# Recognizing an Aromatic, Lysine-Rich Surface on an NlpC/P60 Protein

A surface that mixes aromatic rings with lysines poses a problem of competing demands. Covering a ring releases ordered water, whereas covering a charge strips away water that must be compensated. Such a surface occurs on the target here, an NlpC/P60 domain-containing protein from an unclassified Psychromonas, and its partner is a helical minibinder of 71 residues. All structures and binding outcomes below come from computation, not experiment.

Target sequence: MNHLFIILSLLLLVGCASQPKSSVPSSSVKKSSSTLNTDKQAMGEDALLFSLLRNEFNDWRGTPYRLGGENKQGVDCSAFVQQVMRNSINIKLPRTTETQSKQGYLVYKDQLKVGDLVFFKTGWKARHVGIYMGNNQFMHASTSKGVITSSLNNVYWKKKYWQAKRIID

Starting binder: SYEEQVAKDVREMKEFNQKMLKDVLAANPKDRRQLIEEILEHQKELYKKVKDPKLKEVTIEFMEELRKIAQ

Predicted structure:
Amino acid sequence: MNHLFIILSLLLLVGCASQPKSSVPSSSVKKSSSTLNTDKQAMGEDALLFSLLRNEFNDWRGTPYRLGGENKQGVDCSAFVQQVMRNSINIKLPRTTETQSKQGYLVYKDQLKVGDLVFFKTGWKARHVGIYMGNNQFMHASTSKGVITSSLNNVYWKKKYWQAKRIID
Amino acid sequence: SYEEQVAKDVREMKEFNQKMLKDVLAANPKDRRQLIEEILEHQKELYKKVKDPKLKEVTIEFMEELRKIAQ
């Protein structure tokens, strides 16, 4: 109690260093900054990326699922991701979910950004892939429903979630 | 050997199926139907993918078990 409470007690009592007492921060005269311009540029780039991906999704929406399929008559999960990334932002991905899962670098689920690849383990040697679209939504070629968006908070997809990879950097 | 690989695959598939079954049985009633429906759709695709009759049999048996739970 005392040794753990001392640590917690010190954080509660002294988390504010005496440094701030000697200076009440007055407003800085440097109001305009490159940080604001960087944030505006970053928001514009994110909005453009989302728009390009969504436009490609709309072109594919409702396409039925077909194992090994690569076109609008039927498409599988990795072929859909491959087509979207190539057509929307000119990124070439390998054909299979397994090889796609080895691209880019690992991203924690709470740090997902639009365009990240999300991977699922759907059963014995069965893997699935989609593209994160923000707000816990991802687009994919669903085995049951074809090309749709689904939620990462959906009970099925939440339980099957495996990992995410960032390939846009 | 081929027979040894199939036996290994059957064991591994049954282990995955048991894990999925535990998730279904632990789910609250409103989620259970949704889990079963999605698992069944993926099992149908797996059935098309696997070639060995023993693997097809394991897939069918699991789908039948899930359908009984859904009733």
């Amino acid at each position: 109690m005392n040794h753990l409470f001392i640590i917690l007690s010190l954080l509660l009592l002294v988390g504010c260093a005496s440094q701030p007492k000697s200076s009440v921060p007055s407003s800085s005269v440097k109001k305009s900054s490159s940080t604001l311009n960087t944030d505006k540029q970053a928001m514009g780039e994110d909005a453009l990326l989302f728009s390009l991906l969504r436009n490609e999704f709309n072109d594919w929406r409702g396409t039925p699922y077909r194992l090994g399929g690569e076109n609008k008559q039927g498409v599988d999960c990795s072929a859909f991701v491959q087509q979207v990334m190539r057509n929307s932002i000119n990124i070439k991905l390998p054909r299979t979910t397994e090889t796609q899962s080895k691209q880019g670098y690992l991203v924690y689920k709470d740090q997902l950004k639009v365009g990240d690849l999300v991977f699922f383990k759907t059963g014995w040697k069965a893997r699935h892939v989609g593209i994160y679209m923000g707000n816990n939504q991802f687009m994919h070629a669903s085995t049951s429903k074809g090309v749709i968006t689904s939620s990462l908070n959906n009970v099925y997809w939440k339980k099957k979630y495996w990992q995410a990879k960032r390939i846009i950097d | 050997s081929y027979e040894e690989q199939v036996a290994k695959d059957v064991r591994e598939m049954k282990e995955f199926n048991q894990k999925m079954l535990k998730d279904v049985l632990a789910a609250n009633p409103k989620d259970r139907r949704q889990l079963i429906e999605e698992i069944l759709e993926h099992q149908k695709e797996l059935y098309k993918k696997v070639k060995d009759p023993k693997l097809k049999e394991v897939t069918i048996e699991f789908m039948e078990e899930l359908r009984k739970i859904a009733q």

The binder's first helix runs past the target loop bearing Trp124 and Lys125 and reaches target Lys159. Its second helix crosses the target's helical Val155 and Tyr156 and continues toward Ser144 and Tyr65 in the target's loops. Each mutant is made from, and compared with, the current lead, meaning the best design so far.

## The inner face of helix 2

The substitution p.Ile39Trp is predicted to render the binder less potent. Binder Ile39 rests against target Tyr156, whereas the tryptophan mutant cannot be placed reliably on the target. The indole may be too large for this space, and isoleucine stays.

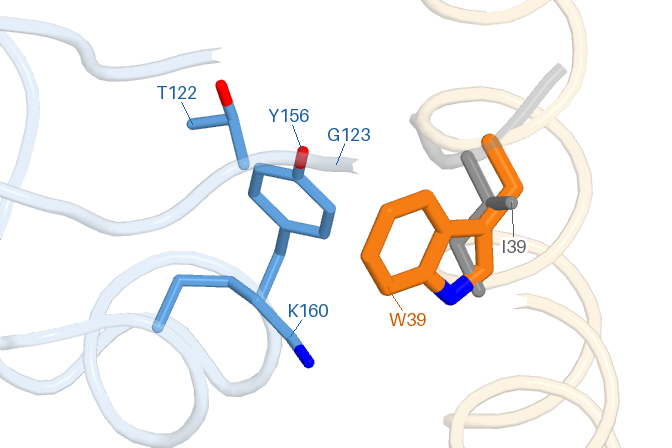
Binder p.Ile39Trp, with the old side chain gray, the new one orange, and target Thr122, Gly123, Tyr156 and Lys160 blue. Here and below, any dashes link polar atoms that lie close in one sampled model; the text goes by what most predictions agree on, which may be fewer bonds.

With p.Glu45Val installed, the design is expected to prove a far superior binder. Glu45 lies against target Tyr65, while valine meets target Leu67 and Thr143. Elsewhere, binder Asp23 gains a salt bridge to target Lys159 and binder Glu38 a hydrogen bond to target Ser144, although binder Gln34 leaves target Val155. A compact hydrocarbon probably suits this largely nonpolar patch better than a carboxylate. This mutant becomes the current lead.

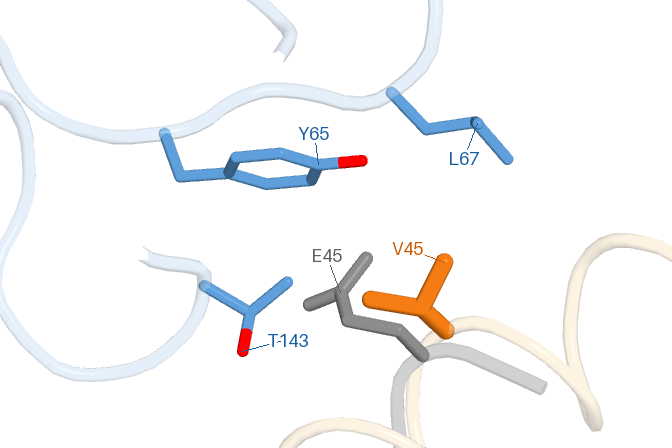
Binder p.Glu45Val beside target Tyr65, Leu67 and Thr143.

## Beside the target's Trp124 and Leu67 loops

Against the current lead, the p.Glu12Ile mutant loses heavily on predicted affinity. Glu12, in helix 1, only grazes target Trp124 and Lys125, yet with isoleucine no dependable binding arrangement emerges. An acid near the lysine may matter more than such light contact suggests.

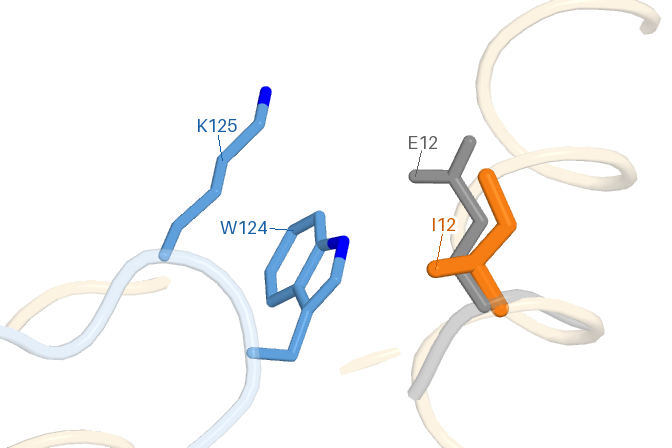
Binder p.Glu12Ile with target Trp124 and Lys125.

Following p.Lys48Gln, the binder is predicted to bind more strongly. Lys48, in helix 2, has no persistent contact with the target, and glutamine merely brushes target Leu67. These contacts hardly explain the gain, though shedding a positive charge may help against a lysine-rich partner. Gln48 is carried forward.

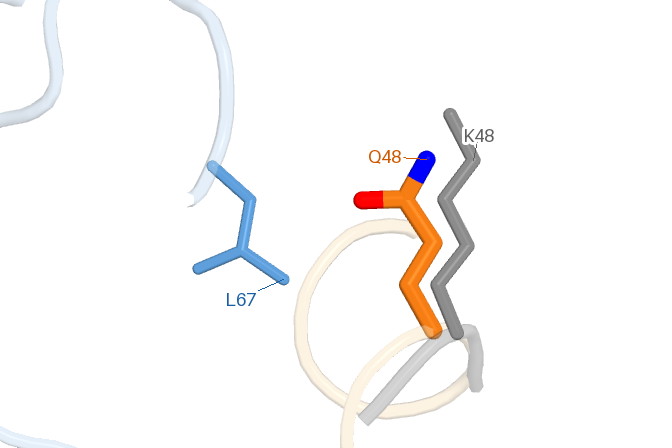
Binder p.Lys48Gln near target Leu67.

Carrying p.Glu12Arg, the modelled complex appears far less stable than that of the current lead. Arginine lies against target Trp124, which glutamate only skims, and the salt bridge from binder Asp9 to target Lys125 disappears. Since isoleucine also fares badly, loss of the negative charge at position 12 is the likeliest common cause. Glu12 stays.

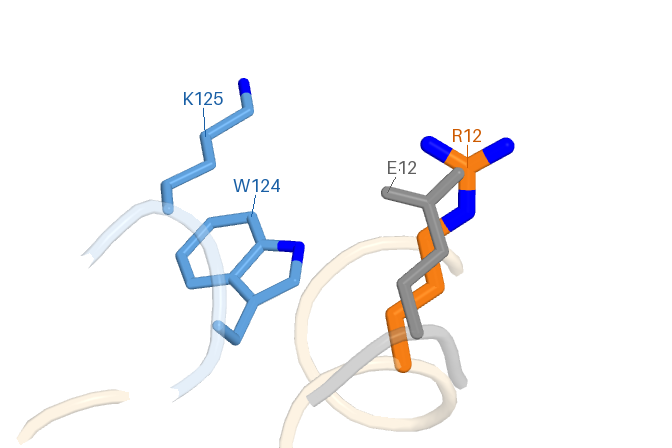
Binder p.Glu12Arg with target Trp124 and Lys125.

## Along the target helix, from Val155 to Lys160

The substitution p.Asp31Phe is computed to render the binder far less potent. At the start of helix 2, both side chains touch target Val155, and binder Lys49 even gains a hydrogen bond to the backbone of target Lys125. The contacts leave the loss unexplained, and Asp31 is retained.

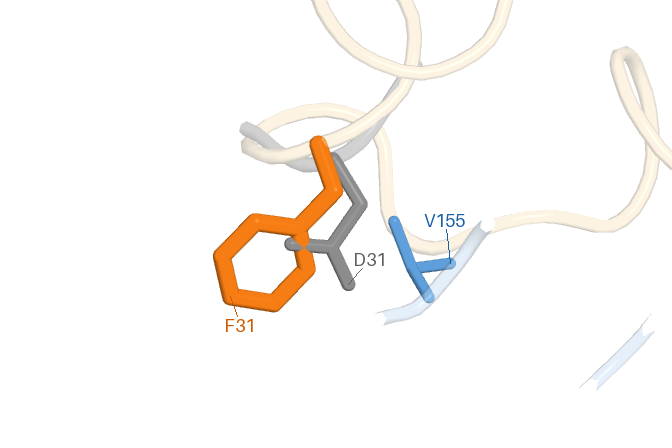
Binder p.Asp31Phe next to target Val155.

With p.Met20Asp installed, the design is predicted to be a superior binder. Met20, in helix 1, simply leans on target Lys160, whereas aspartate forms a salt bridge with it. Binder Lys49 also gains a hydrogen bond to the target's Lys125 backbone. Pairing the Lys160 charge is the probable benefit, and Asp20 joins Val45 and Gln48 in the current lead.

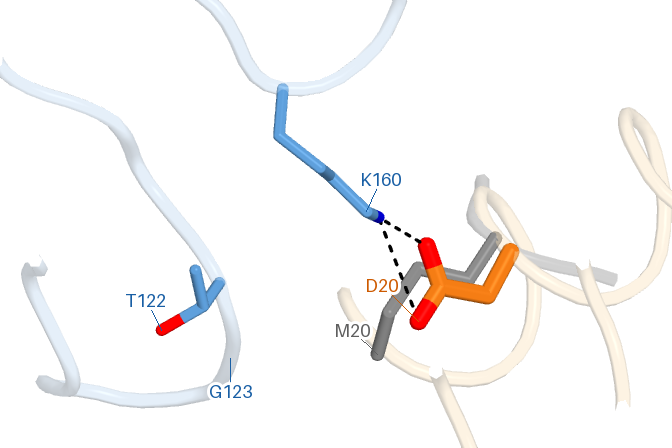
Binder p.Met20Asp among target Thr122, Gly123 and Lys160.

Against the current lead, the p.Asp23Leu mutant roughly ties on predicted affinity. Leucine keeps this helix 1 position in contact with target Lys159 but cannot form aspartate's salt bridge. Among other shifts, binder Glu41 reaches target Thr143, while binder Gln34 and Leu35 leave target Val155 and Lys159, respectively. The ion pair seems dispensable, but without a gain Asp23 stays.

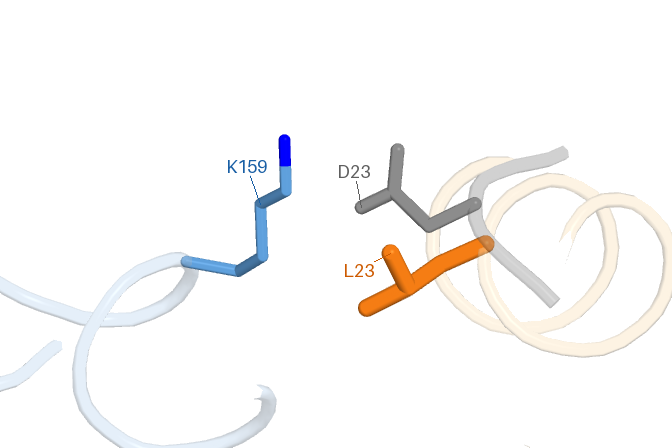
Binder p.Asp23Leu beside target Lys159.

Following p.Gln34Trp, the binder is expected to bind more weakly. Gln34, in helix 2, touches target Val155, while the indole lies against target Asn154 and Tyr156. Binder Glu41 gains contact with target Thr143 and binder His42 a hydrogen bond to Tyr156, but binder Leu35 parts from target Lys159. The large ring may disturb how the helix sits, and it is not kept.

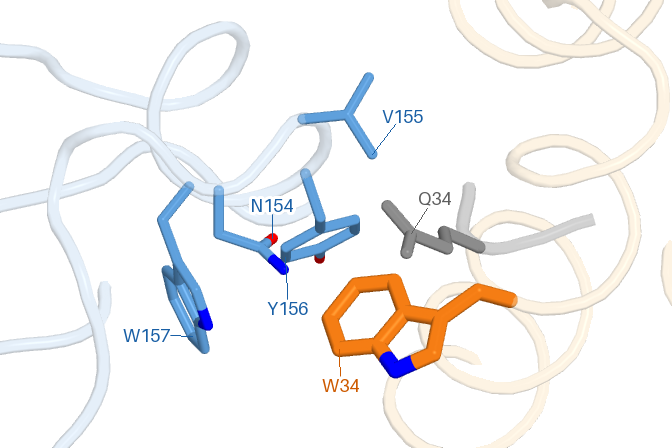
Binder p.Gln34Trp with target Asn154, Val155, Tyr156 and Trp157.

Carrying p.Asp20Phe, the modelled complex appears far less stable. The ring spreads over target Thr122, Gly123 and Lys160, replacing aspartate's salt bridge, and binder Phe16 loses its contact with Thr122. A new bridge from binder Asp23 to Lys160 does not make up the difference. Position 20 appears to need a well-placed charge more than added surface, so Asp20 remains.

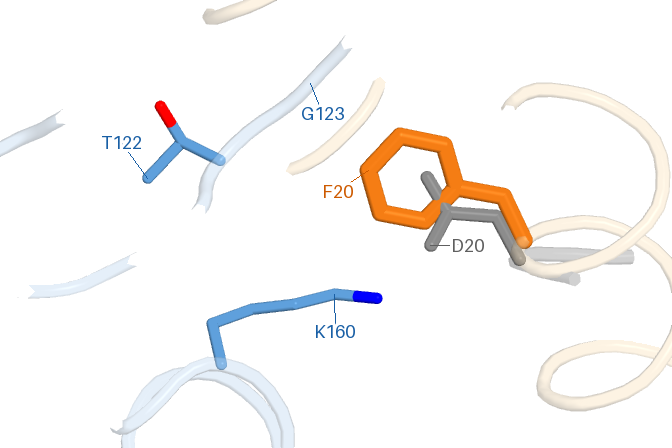
Binder p.Asp20Phe among target Thr122, Gly123 and Lys160.

## The contact face of helix 1

The substitution p.Phe16Asp leaves predicted binding potency about unchanged. Phe16 covers target Thr122, Gly123 and Trp124. Aspartate still touches Trp124 and hydrogen-bonds to its backbone, while binder His42 gains a hydrogen bond to target Tyr156. Polar bonding may offset the lost coverage, and the current lead keeps Phe16.

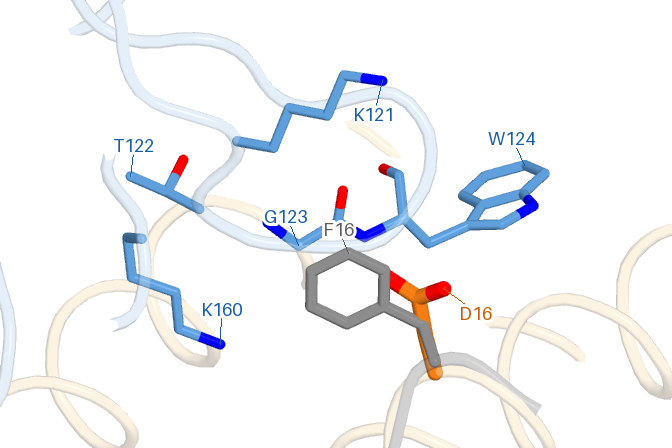
Binder p.Phe16Asp with target Lys121 through Trp124 and Lys160.

With p.Phe16Ser installed, the design is expected to prove a roughly equivalent binder. Serine likewise trades the ring's broad coverage for contact with target Trp124 and a hydrogen bond to its backbone, while binder Lys49 loses its bond to the target's Lys125 backbone. Neither bulk nor charge seems essential here, and serine is not adopted.

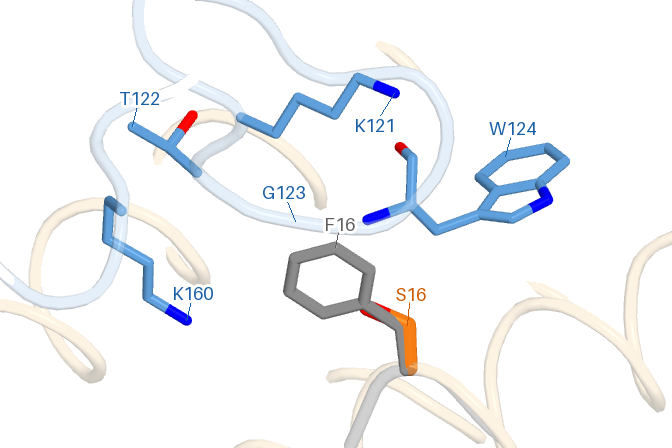
Binder p.Phe16Ser with target Lys121 through Trp124 and Lys160.

Against the current lead, the p.Asp23Glu mutant is about level on computed affinity. The longer acid still touches target Lys159 but loses the salt bridge, and binder Lys49 again releases the target backbone. As with leucine, breaking this ion pair appears to cost little, perhaps because water competes for both charges. Asp23 stays.

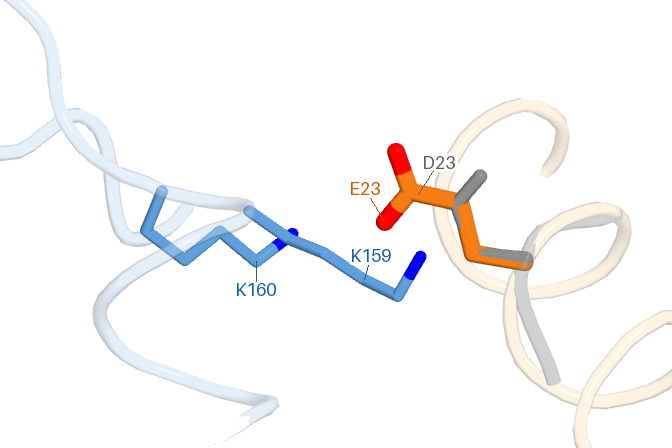
Binder p.Asp23Glu beside target Lys159 and Lys160.

Following p.Asp9Glu, the binder is predicted to bind about as strongly as before. Glutamate preserves the contact with target Trp124 but not the salt bridge to target Lys125, while binder Glu12 settles closer against Trp124. Asp9 is retained, but the tie suggests that losing its bridge does not by itself explain the result for p.Glu12Arg.

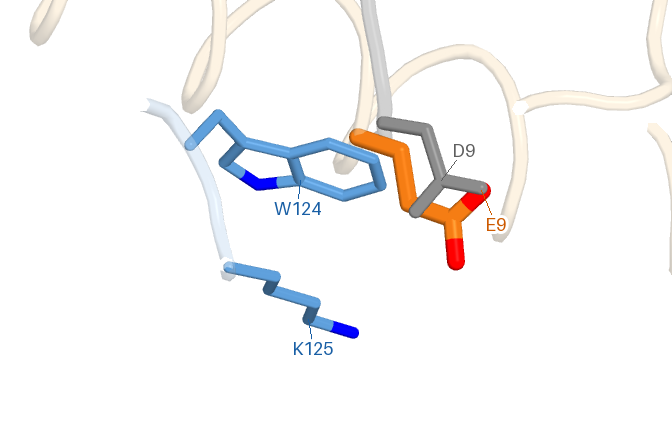
Binder p.Asp9Glu with target Trp124 and Lys125.

## The Val155 edge and the surface around Gly123

Carrying p.Asp31Tyr, the modelled complex appears less stable than that of the current lead. Tyrosine touches target Val155 as aspartate does, but binder Gln34 and Leu35 both lose contact with that valine, while binder His42 gains a hydrogen bond to target Tyr156. Taken with phenylalanine, this suggests that aromatic bulk fits poorly at position 31, and it is again set aside.

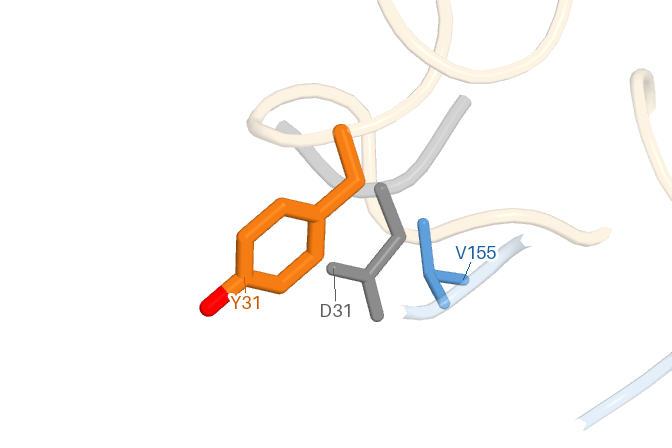
Binder p.Asp31Tyr next to target Val155.

The substitution p.Phe16Trp is predicted to render the binder neither appreciably more nor less potent. The indole keeps target Gly123 and Trp124 covered and reaches Lys121 in place of Thr122, and binder His42 again bonds to target Tyr156. This position seems to accept a wide range of sizes, and Phe16 remains.

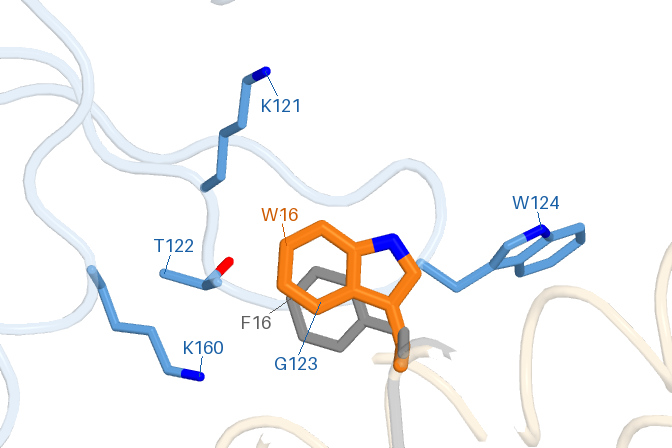
Binder p.Phe16Trp with target Lys121 through Trp124 and Lys160.

With p.Asp31Ser installed, the design is computed to be a comparable binder. Serine maintains the contact with target Val155, with no shifts elsewhere, so the charge seems unnecessary. Aspartate and serine are both small, polar and suited to the start of a helix, which may be what separates them from the aromatics. The current lead is unchanged.

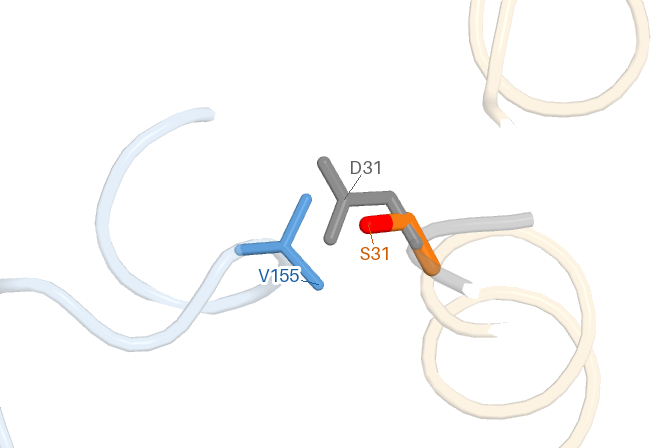
Binder p.Asp31Ser next to target Val155.

Against the current lead, the p.Asp20Lys mutant loses by a wide margin on predicted affinity. The acid that pairs with target Lys160 is gone, and the mutant has no reliable placement on the target. Repulsion between the lysines is a plausible cause, consistent with aspartate also outranking methionine and phenylalanine here.

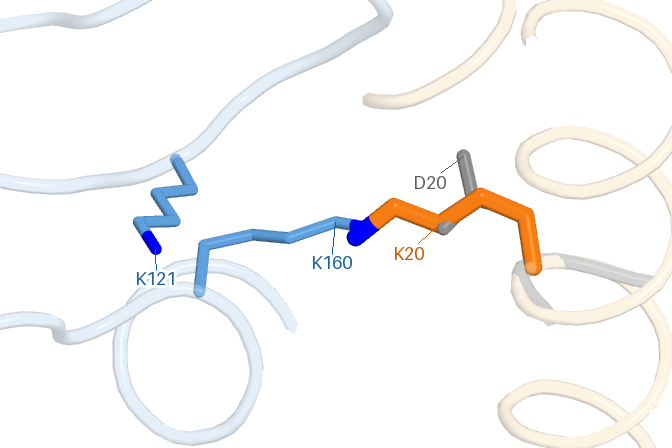
Binder p.Asp20Lys, laid onto the earlier design's pose, with target Lys121 and Lys160.

## The interface as a whole

The best design of the series carries p.Met20Asp, p.Glu45Val and p.Lys48Gln. It is predicted to bind far better than the starting design, and its interface is modelled with confidence.

Final binder: SYEEQVAKDVREMKEFNQKDLKDVLAANPKDRRQLIEEILEHQKVLYQKVKDPKLKEVTIEFMEELRKIAQ

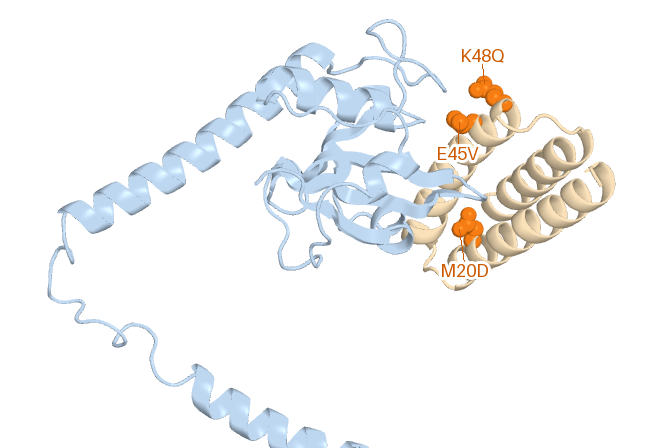
The whole final complex, with the target pale blue, the binder pale orange and the side chains that differ from the start as orange spheres.

The modelled interface is organized around target Trp124 and Tyr156. Binder Asp9, Met13, Phe16, Val50 and Leu55 gather about the tryptophan, to which binder Glu12 makes a hydrogen bond, while binder Leu35, Glu38, Ile39 and His42 surround the tyrosine. Many of these residues are never varied, so their importance is inferred from structure alone.

The predictions favor acids at selected binder positions: aspartate at 20, paired with target Lys160, and glutamate at 12, beside target Trp124 and Lys125. They favor a compact nonpolar residue at 45, where valine finally rests against target Tyr65 and Thr143, and neutral glutamine over lysine at 48. Position 31 does best with a small polar side chain. Position 16 is permissive, and the salt bridges from positions 9 and 23 can be lost at little predicted cost.

The predictions argue against positive or hydrophobic replacements at binder positions 12 and 20, and against large aromatic rings at 31, 34 and 39. They favor a binder that covers this target's nonpolar patches with side chains of moderate size and sets its carboxylates close to target Lys125 and Lys160.